# Side-chain replacements in a nanobody designed against gas vesicle protein K

The target is gas vesicle protein K from Halobacteria.

Target sequence: MELTVDDENDIQSGLTSLVVTVVELLVEALEREAVRRMESGDLSNEEIERLGQQLHRLELELERLKTEQQIEDDVDSFRGQLDDIIDDALRNIVDEEGVG

Starting nanobody, numbered sequentially: QVQLQESGGGLVQAGGSLRLSCAASGTTFRLYNMGWYRQAPGKERELVAGITKYGRTNYADSVKSRFTISRDNAKNTVYLQMNSLKPEDTAVYYCAAARSELYGPDYWGQGTQVTVSS

Co-folded model of the target and the binder:
């Protein structure tokens, strides 16, 4: 049994792209929640600064990884597909339970 | 360091259109929320339009439906399409970059003059 280098690299690149896409979506969700809490007054200025710096560092590392792996287009594509799937799932939950 | 350079300003008749561009150089453009601000003589600098690193846009009420912000991450450029210009839009327009919505801008361009004659 022998796998070609091209096939194994394609599988690894695809998996890397999926993982990075999910992490990027989680980071975006965390930033939006942080903004919501900032706007409602639930965060101190120190908490805002610390959180913003931590999120920016993570976003920086994700962008570096996307550039190094040349997966920017794959991540953009997967992000669109996952956003659609997540939106459909959330609509089903909201429709069944009447909550957001 | 991010460096921002605006272009596309000038003199235009009321009702006309201009397209501003802001070229970014330095670090990773994709990591920054981008915005256009303006400052008329004797007034405070105000946000005109913003676009996040994820593509969500926002506009000042005074420019909604007339102005459109967009970004091209491959060219490290943000644009402001200004239609139906009014003399009240006369100002120096500044490009700005911020690392998140939690902060104000980290970087500013030098500005480009937009003058709308009646």
């Amino acid at each position: 049994m022998e796998l070609t280098v091209d096939d194994e690299n394609d599988i690894q690149s695809g998996l890397t792209s999926l993982v990075v896409t999910v992490v990027e979506l989680l980071v975006e969700a965390l930033e939006r929640e942080a903004v919501r809490r900032m706007e409602s007054g639930d965060l101190s200025n120190e908490e805002i600064e610390r959180l913003g710096q931590q999120l920016h560092r993570l976003e920086l590392e994700l962008e570096r990884l996307k550039t190094e792996q040349q997966i920017e287009d794959d991540v953009d594509s997967f992000r669109g597909q996952l956003d659609d799937i997540i939106d459909d799932a959330l609509r089903n939950i909201v429709d069944e339970e009447g909550v957001g | 360091q991010v460096q921002l350079q605006e272009s596309g300003g000038g003199l235009v008749q009321a009702g006309g259109s201009l397209r501003l561009s802001c070229a970014a150089s330095g670090t990773t453009f994709r990591l920054y929320n981008m915005g256009w601000y303006r400052q008329a003589p004797g007034k405070e600098r105000e946000l005109v339009a913003g676009i996040t690193k994820y593509g969500r846009t926002n506009y000042a009420d005074s420019v909604k439906s007339r102005f459109t912000i967009s970004r091209d991450n491959a060219k490290n450029t943000v644009y402001l399409q200004m239609n139906s210009l009014k003399p009240e839009d006369t100002a120096v327009y500044y490009c700005a970059a911020a690392r998140s919505e939690l902060y104000g801008p980290d970087y500013w361009g030098q500005g480009t003059q937009v003058t709308v004659s009646s």

All structures and binding effects described here are computational predictions, not experimental measurements.

## T28S

Predicted binding by the T28S mutant resembles that of the parent sequence, initially the starting nanobody. In CDR1, threonine and serine both only graze target E63, so the missing methyl group appears to matter little. T28 is retained.

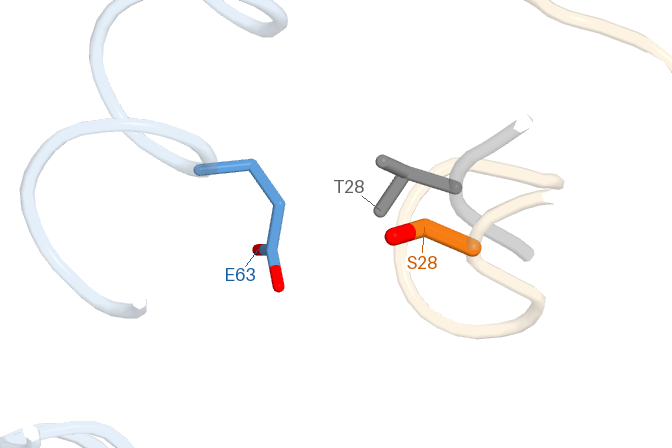
T28S near target E63, with the old side chain gray, the new one orange and target residues blue. The close-ups each come from a single predicted structure, whose polar contacts are dashed; the discussion ignores those that don't recur across predictions.

## R30L

Carrying R30L, the binder is predicted to bind worse than the parent sequence. R30 in CDR1 forms salt bridges with target E63 and D76. The mutant cannot be placed reliably, but leucine has no charge to offer these carboxylates, which probably explains the loss. R30 stays.

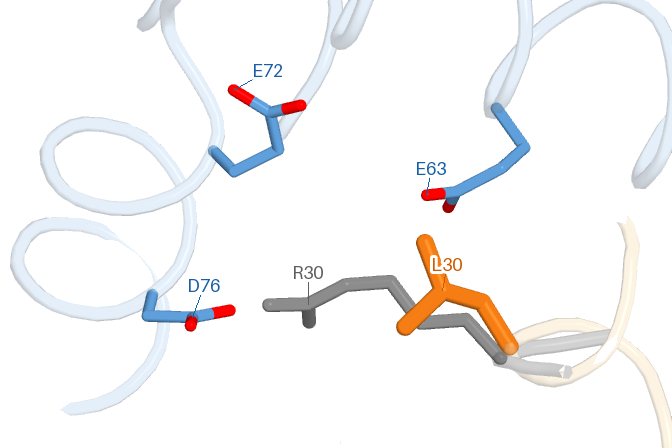
R30L overlaid on the parent pose, with target E63, E72 and D76.

## T28N+R56E

Modelled binding with T28N+R56E worsens. T28 is peripheral, while R56 in CDR2 lies against the like-charged target R32. Glutamate might seem a better partner for R32, yet the mutant's pose is uncertain and the old contacts do not explain the decline. Neither replacement can be blamed alone, and both are dropped.

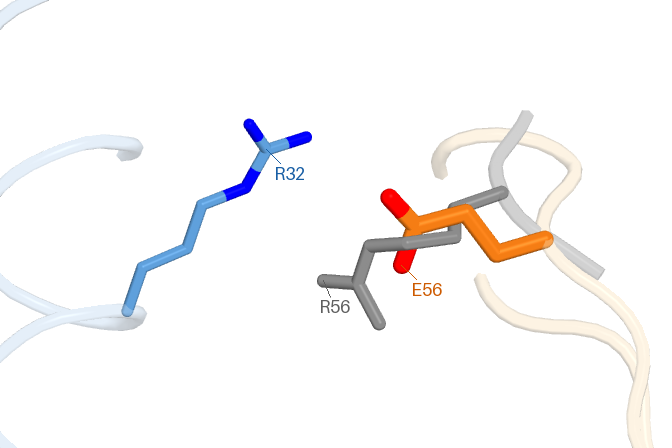
R56E beside target R32.

## Y32I+S100Q

Predicted binding by the Y32I+S100Q mutant trails that of the parent sequence by a wide margin. Y32 in CDR1 has no stable target contact, and S100 in CDR3 only brushes target E31. No dependable pose emerges. Altered loop support or crowding by glutamine could be responsible, and the pair is discarded.

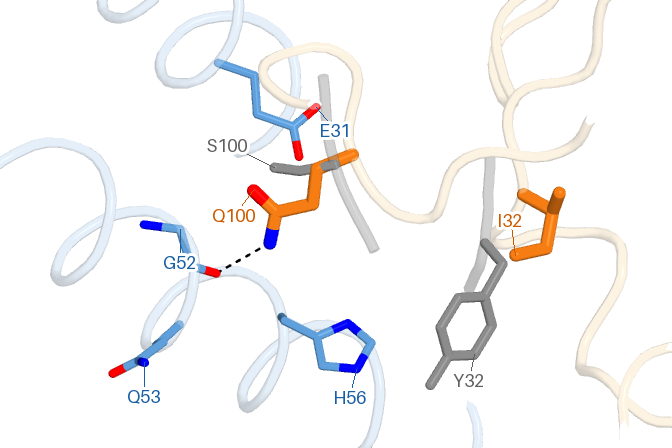
Y32I+S100Q with target E31, G52, Q53 and H56.

## L31P+R99N

Carrying L31P+R99N, the binder is expected to bind far worse. L31 in CDR1 rests against target E59, L60 and E63, and R99 in CDR3 against target H56. Proline restricts the backbone and asparagine lacks arginine's reach, so either could account for the mutant's poorly defined pose. Neither is kept.

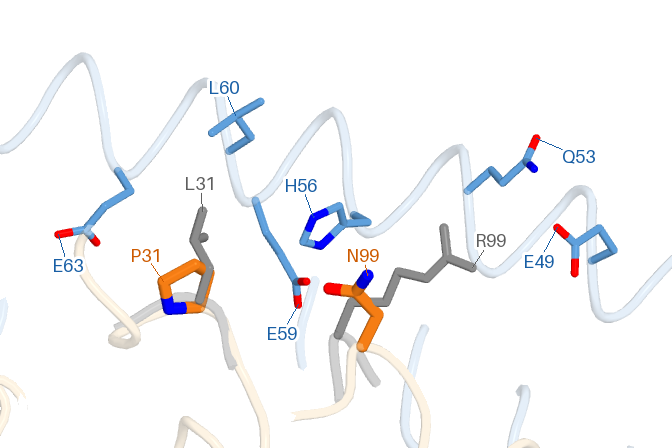
L31P+R99N overlaid on the parent pose, with target residues including H56, E59, L60 and E63.

## L102S

Computed binding with L102S worsens sharply. L102 in CDR3 nestles among target A34, V35, M38 and I48, and the mutant has no reliable placement. A small, polar serine presumably leaves this hydrophobic patch uncovered. Leucine is retained.

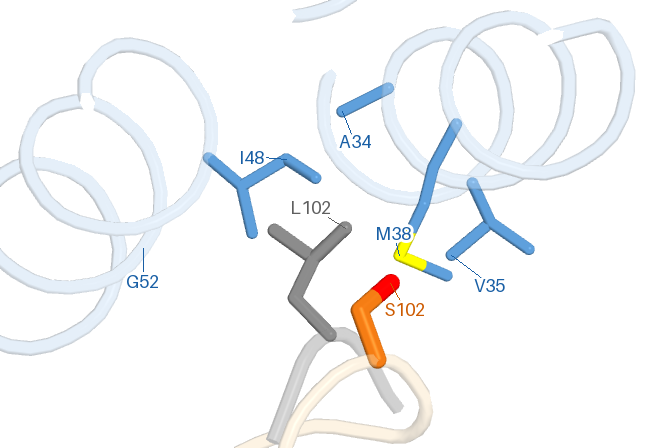
L102S overlaid on the parent pose, with target A34, V35, M38, I48 and G52.

## S100F

Predicted binding by the S100F mutant falls below that of the parent sequence. Serine makes only a glancing contact with target E31, and the phenylalanine mutant does not dock convincingly. A large ring with no hydrogen-bonding group may fit poorly at this CDR3 site. The replacement is dropped.

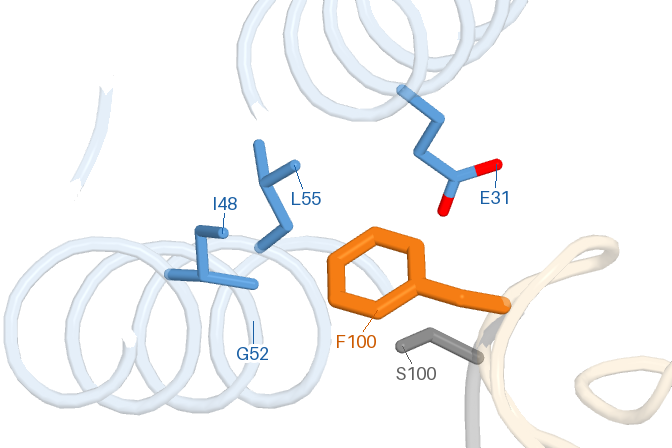
S100F with target E31, I48, G52 and L55.

## L31Y

Carrying L31Y, the binder is predicted to bind much worse. Leucine already meets the target helix at E59, L60 and E63, so the larger tyrosine may lack room, although the mutant's pose is too uncertain to confirm this. The parent sequence is unchanged.

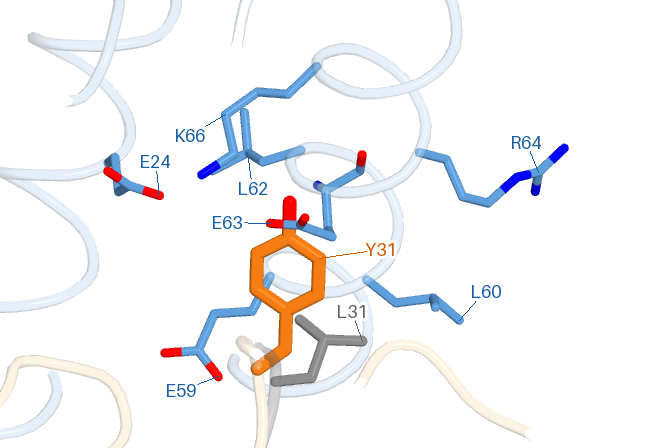
L31Y overlaid on the parent pose, with target residues including E59, L60 and E63.

## E101K+Y103N

Modelled binding with E101K+Y103N worsens greatly. In CDR3, E101 touches target V35 and hydrogen-bonds through its backbone to target E31. Y103 lies over target E49 and G52 and hydrogen-bonds to the backbone of E49 and Q53. The mutant's placement is unresolved, and the charge reversal cannot be separated from the loss of the ring. Both replacements are discarded.

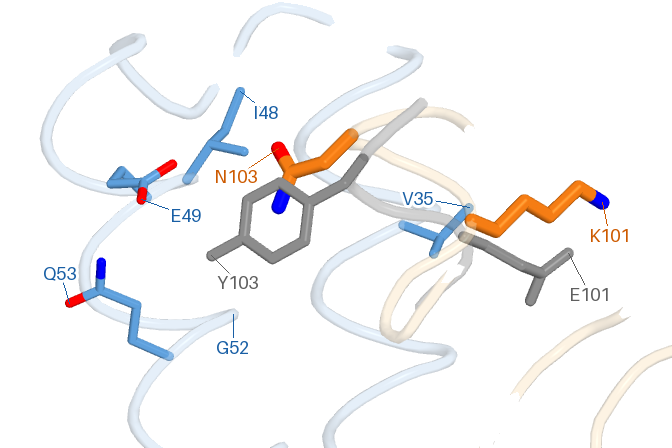
E101K+Y103N overlaid on the parent pose, with target V35, I48, E49, G52 and Q53.

## S100N

Predicted binding by the S100N mutant far surpasses that of the parent sequence. Where serine skimmed target E31, asparagine hydrogen-bonds to the backbone of target G52. Glycine leaves the helix backbone accessible, and the short amide seems well sized to reach it.

Elsewhere, binder L102 gains contact with G52, R30 reaches target E72, and R56 forms a salt bridge with target E28, suggesting that the whole nanobody seats better. This mutant becomes the parent sequence.

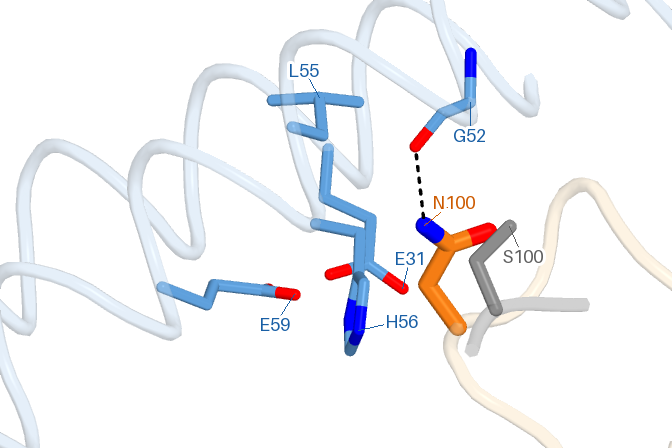
S100N with target E31, G52, L55, H56 and E59.

## Y103I

Carrying Y103I, the binder is expected to bind worse than the new parent sequence. Isoleucine touches target G52 and Q53 but loses tyrosine's backbone hydrogen bonds and its contact with target E49. A branched side chain may cover this stretch of helix less well than a flat ring. The replacement is not kept.

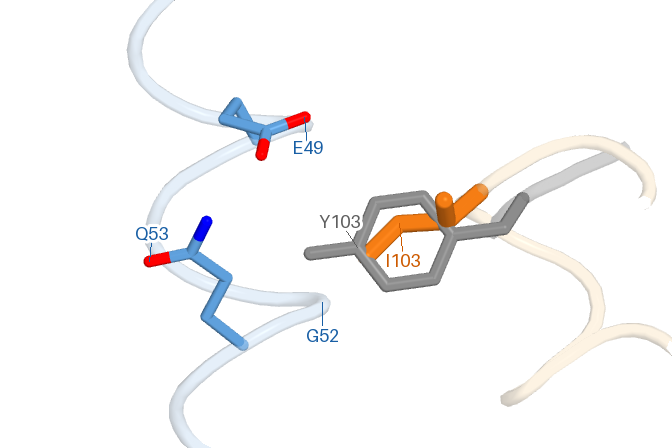
Y103I with target E49, G52 and Q53.

## Y103F

Computed binding with Y103F improves. Phenylalanine also gives up the hydrogen bonds and touches the same target residues as isoleucine, G52 and Q53, so contacts alone do not explain the difference. The ring probably matters more than the hydroxyl, whose bonds may not repay the cost of removing it from water. F103 joins N100 in the parent sequence.

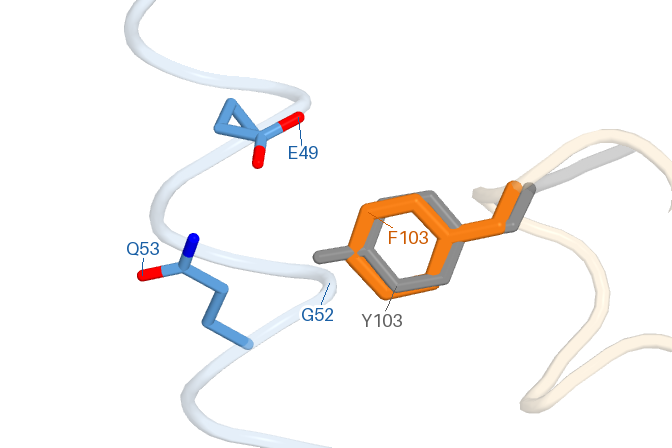
Y103F with target E49, G52 and Q53.

## N100H+L102P

Predicted binding by the N100H+L102P mutant lags far behind that of the parent sequence. The replacements remove both the asparagine bonded to target G52 and the leucine now contacting target A34, V35, M38, L51, G52 and L55. Proline may also distort CDR3. The pose is unreliable, the individual effects are unknown, and the pair is dropped.

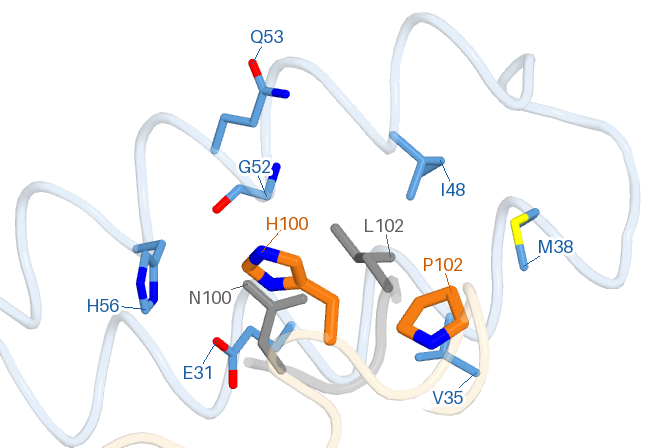
N100H+L102P with target residues including V35, M38 and G52.

## N100S

Carrying N100S, the binder is predicted to bind far worse. The restored serine hydrogen-bonds to target E31 instead of the G52 backbone. Binder E101 loses contact with target V35, L102 with G52, and F103 with Q53, although F103 gains E49. This reversion supports the idea that asparagine positions the surrounding loop, and N100 stays.

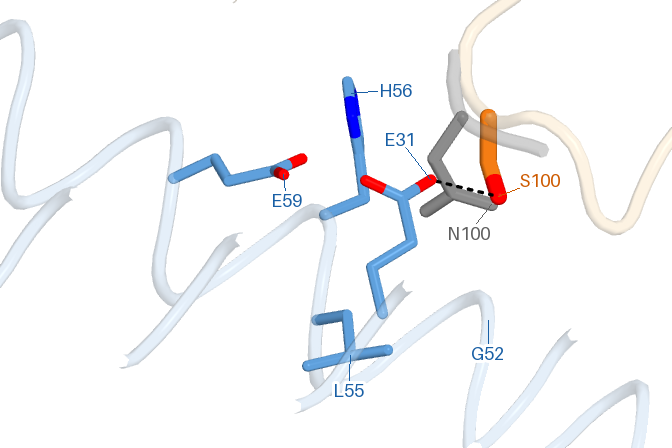
N100S with target E31, G52, L55, H56 and E59.

## Y54K

Modelled binding with Y54K worsens severely. Y54 in CDR2 sits against target E24, E28 and R79 and hydrogen-bonds to target E59. The mutant finds no well-defined pose despite the acidic surroundings. Lysine's charge apparently cannot substitute for the broad ring and its hydroxyl, and R79 may repel it. Tyrosine is retained.

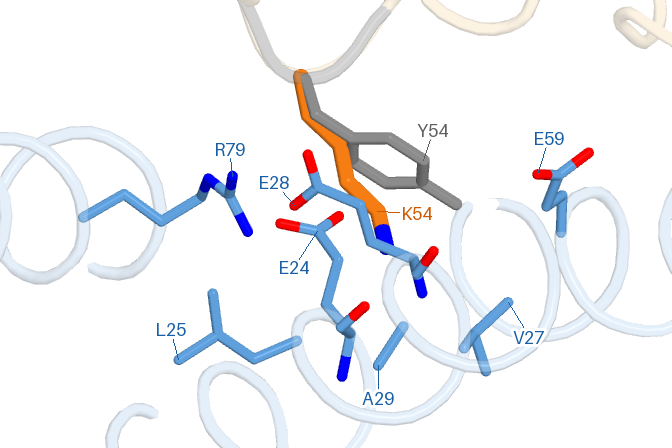
Y54K overlaid on the parent pose, with target residues including E24, E28, E59 and R79.

## N100R

Predicted binding by the N100R mutant is much weaker than that of the parent sequence. Asparagine's bond to target G52 has no identifiable successor, since the pose is uncertain. Together with the serine and phenylalanine results, this suggests that the site needs a polar group of the right length, which arginine exceeds. N100 is kept.

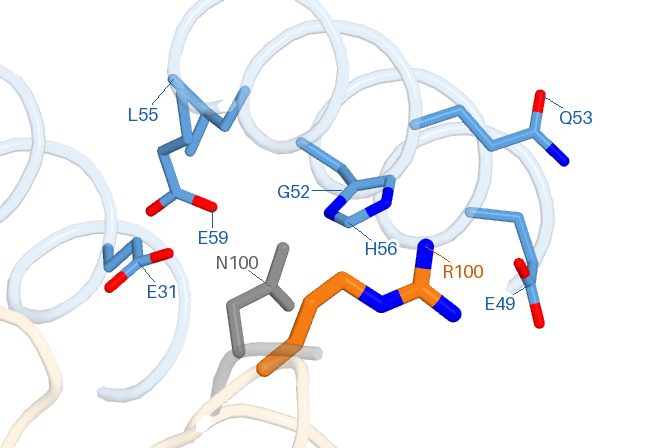
N100R with target residues including E31, G52, H56 and E59.

## L31A+N33D

Carrying L31A+N33D, the binder is expected to bind better than the parent sequence. Alanine keeps leucine's contact with target L60 but loses E59 and E63. Also in CDR1, N33 only grazed target E31, and D33 now places a like charge near it, which would ordinarily be unfavorable.

Meanwhile, binder Y32 gains contact with target H56, K53 forms a salt bridge with E31, and F103 touches target E49. The smaller alanine may let CDR1 settle closer, and aspartate may help orient K53, but neither replacement is tested alone. Both are carried forward.

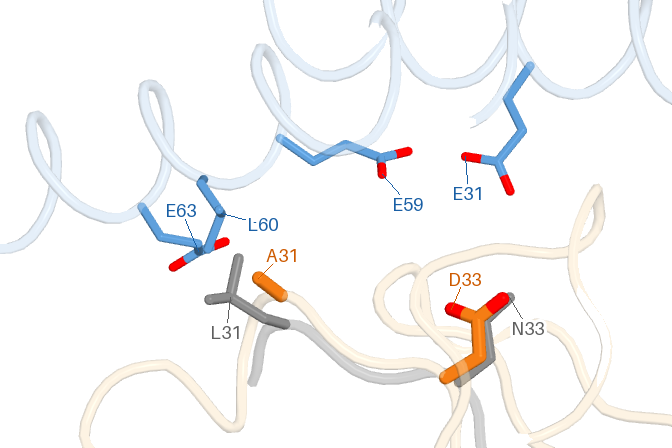
L31A+N33D with target E31, E59, L60 and E63.

## The resulting design and the target's preferences

The best design overall carries L31A+N33D+S100N+Y103F. It is predicted to bind far better than the starting nanobody, with a confidently modelled interface.

Final sequence: QVQLQESGGGLVQAGGSLRLSCAASGTTFRAYDMGWYRQAPGKERELVAGITKYGRTNYADSVKSRFTISRDNAKNTVYLQMNSLKPEDTAVYYCAAARNELFGPDYWGQGTQVTVSS

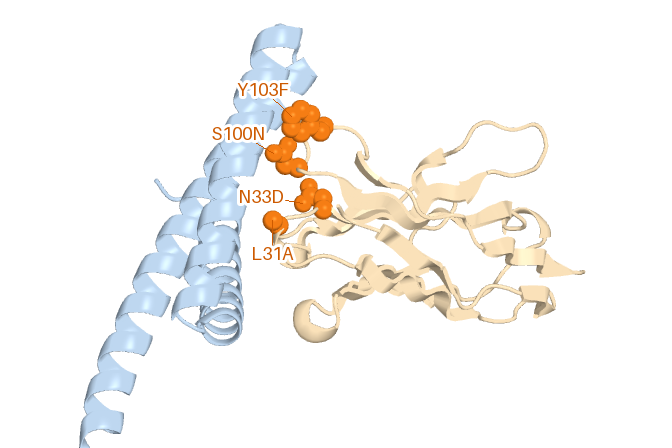
The final complex, with the target pale blue, the binder pale orange and side chains that differ from the start as orange spheres.

The predictions favor a CDR3 that combines hydrophobic coverage with a well-placed hydrogen bond. Binder position 102 suits leucine, against target A34, V35, M38 and L51. Position 100 prefers asparagine, bonded to the target G52 backbone. Position 103 favors a flat, nonpolar ring over target E49, G52 and Q53.

In the other loops, the predictions favor arginine at 30, paired with target E63 and D76, and tyrosine at 54, spanning target E24, E28 and R79 and bonded to E59. Binder K53 bridges target E31 and E59, though it is never replaced. Alanine at 31, beside target L60, is supported only in combination with aspartate at 33.

The models disfavor serine at 102, isoleucine at 103, tyrosine at 31, loss of the charge at 30, and serine or bulky residues at 100. Both proline-containing mutants also fare poorly, although each carries a second replacement. Charge matching alone is an unreliable guide: despite the target's acidic surface, lysine at 54 and arginine at 100 each greatly weaken predicted binding.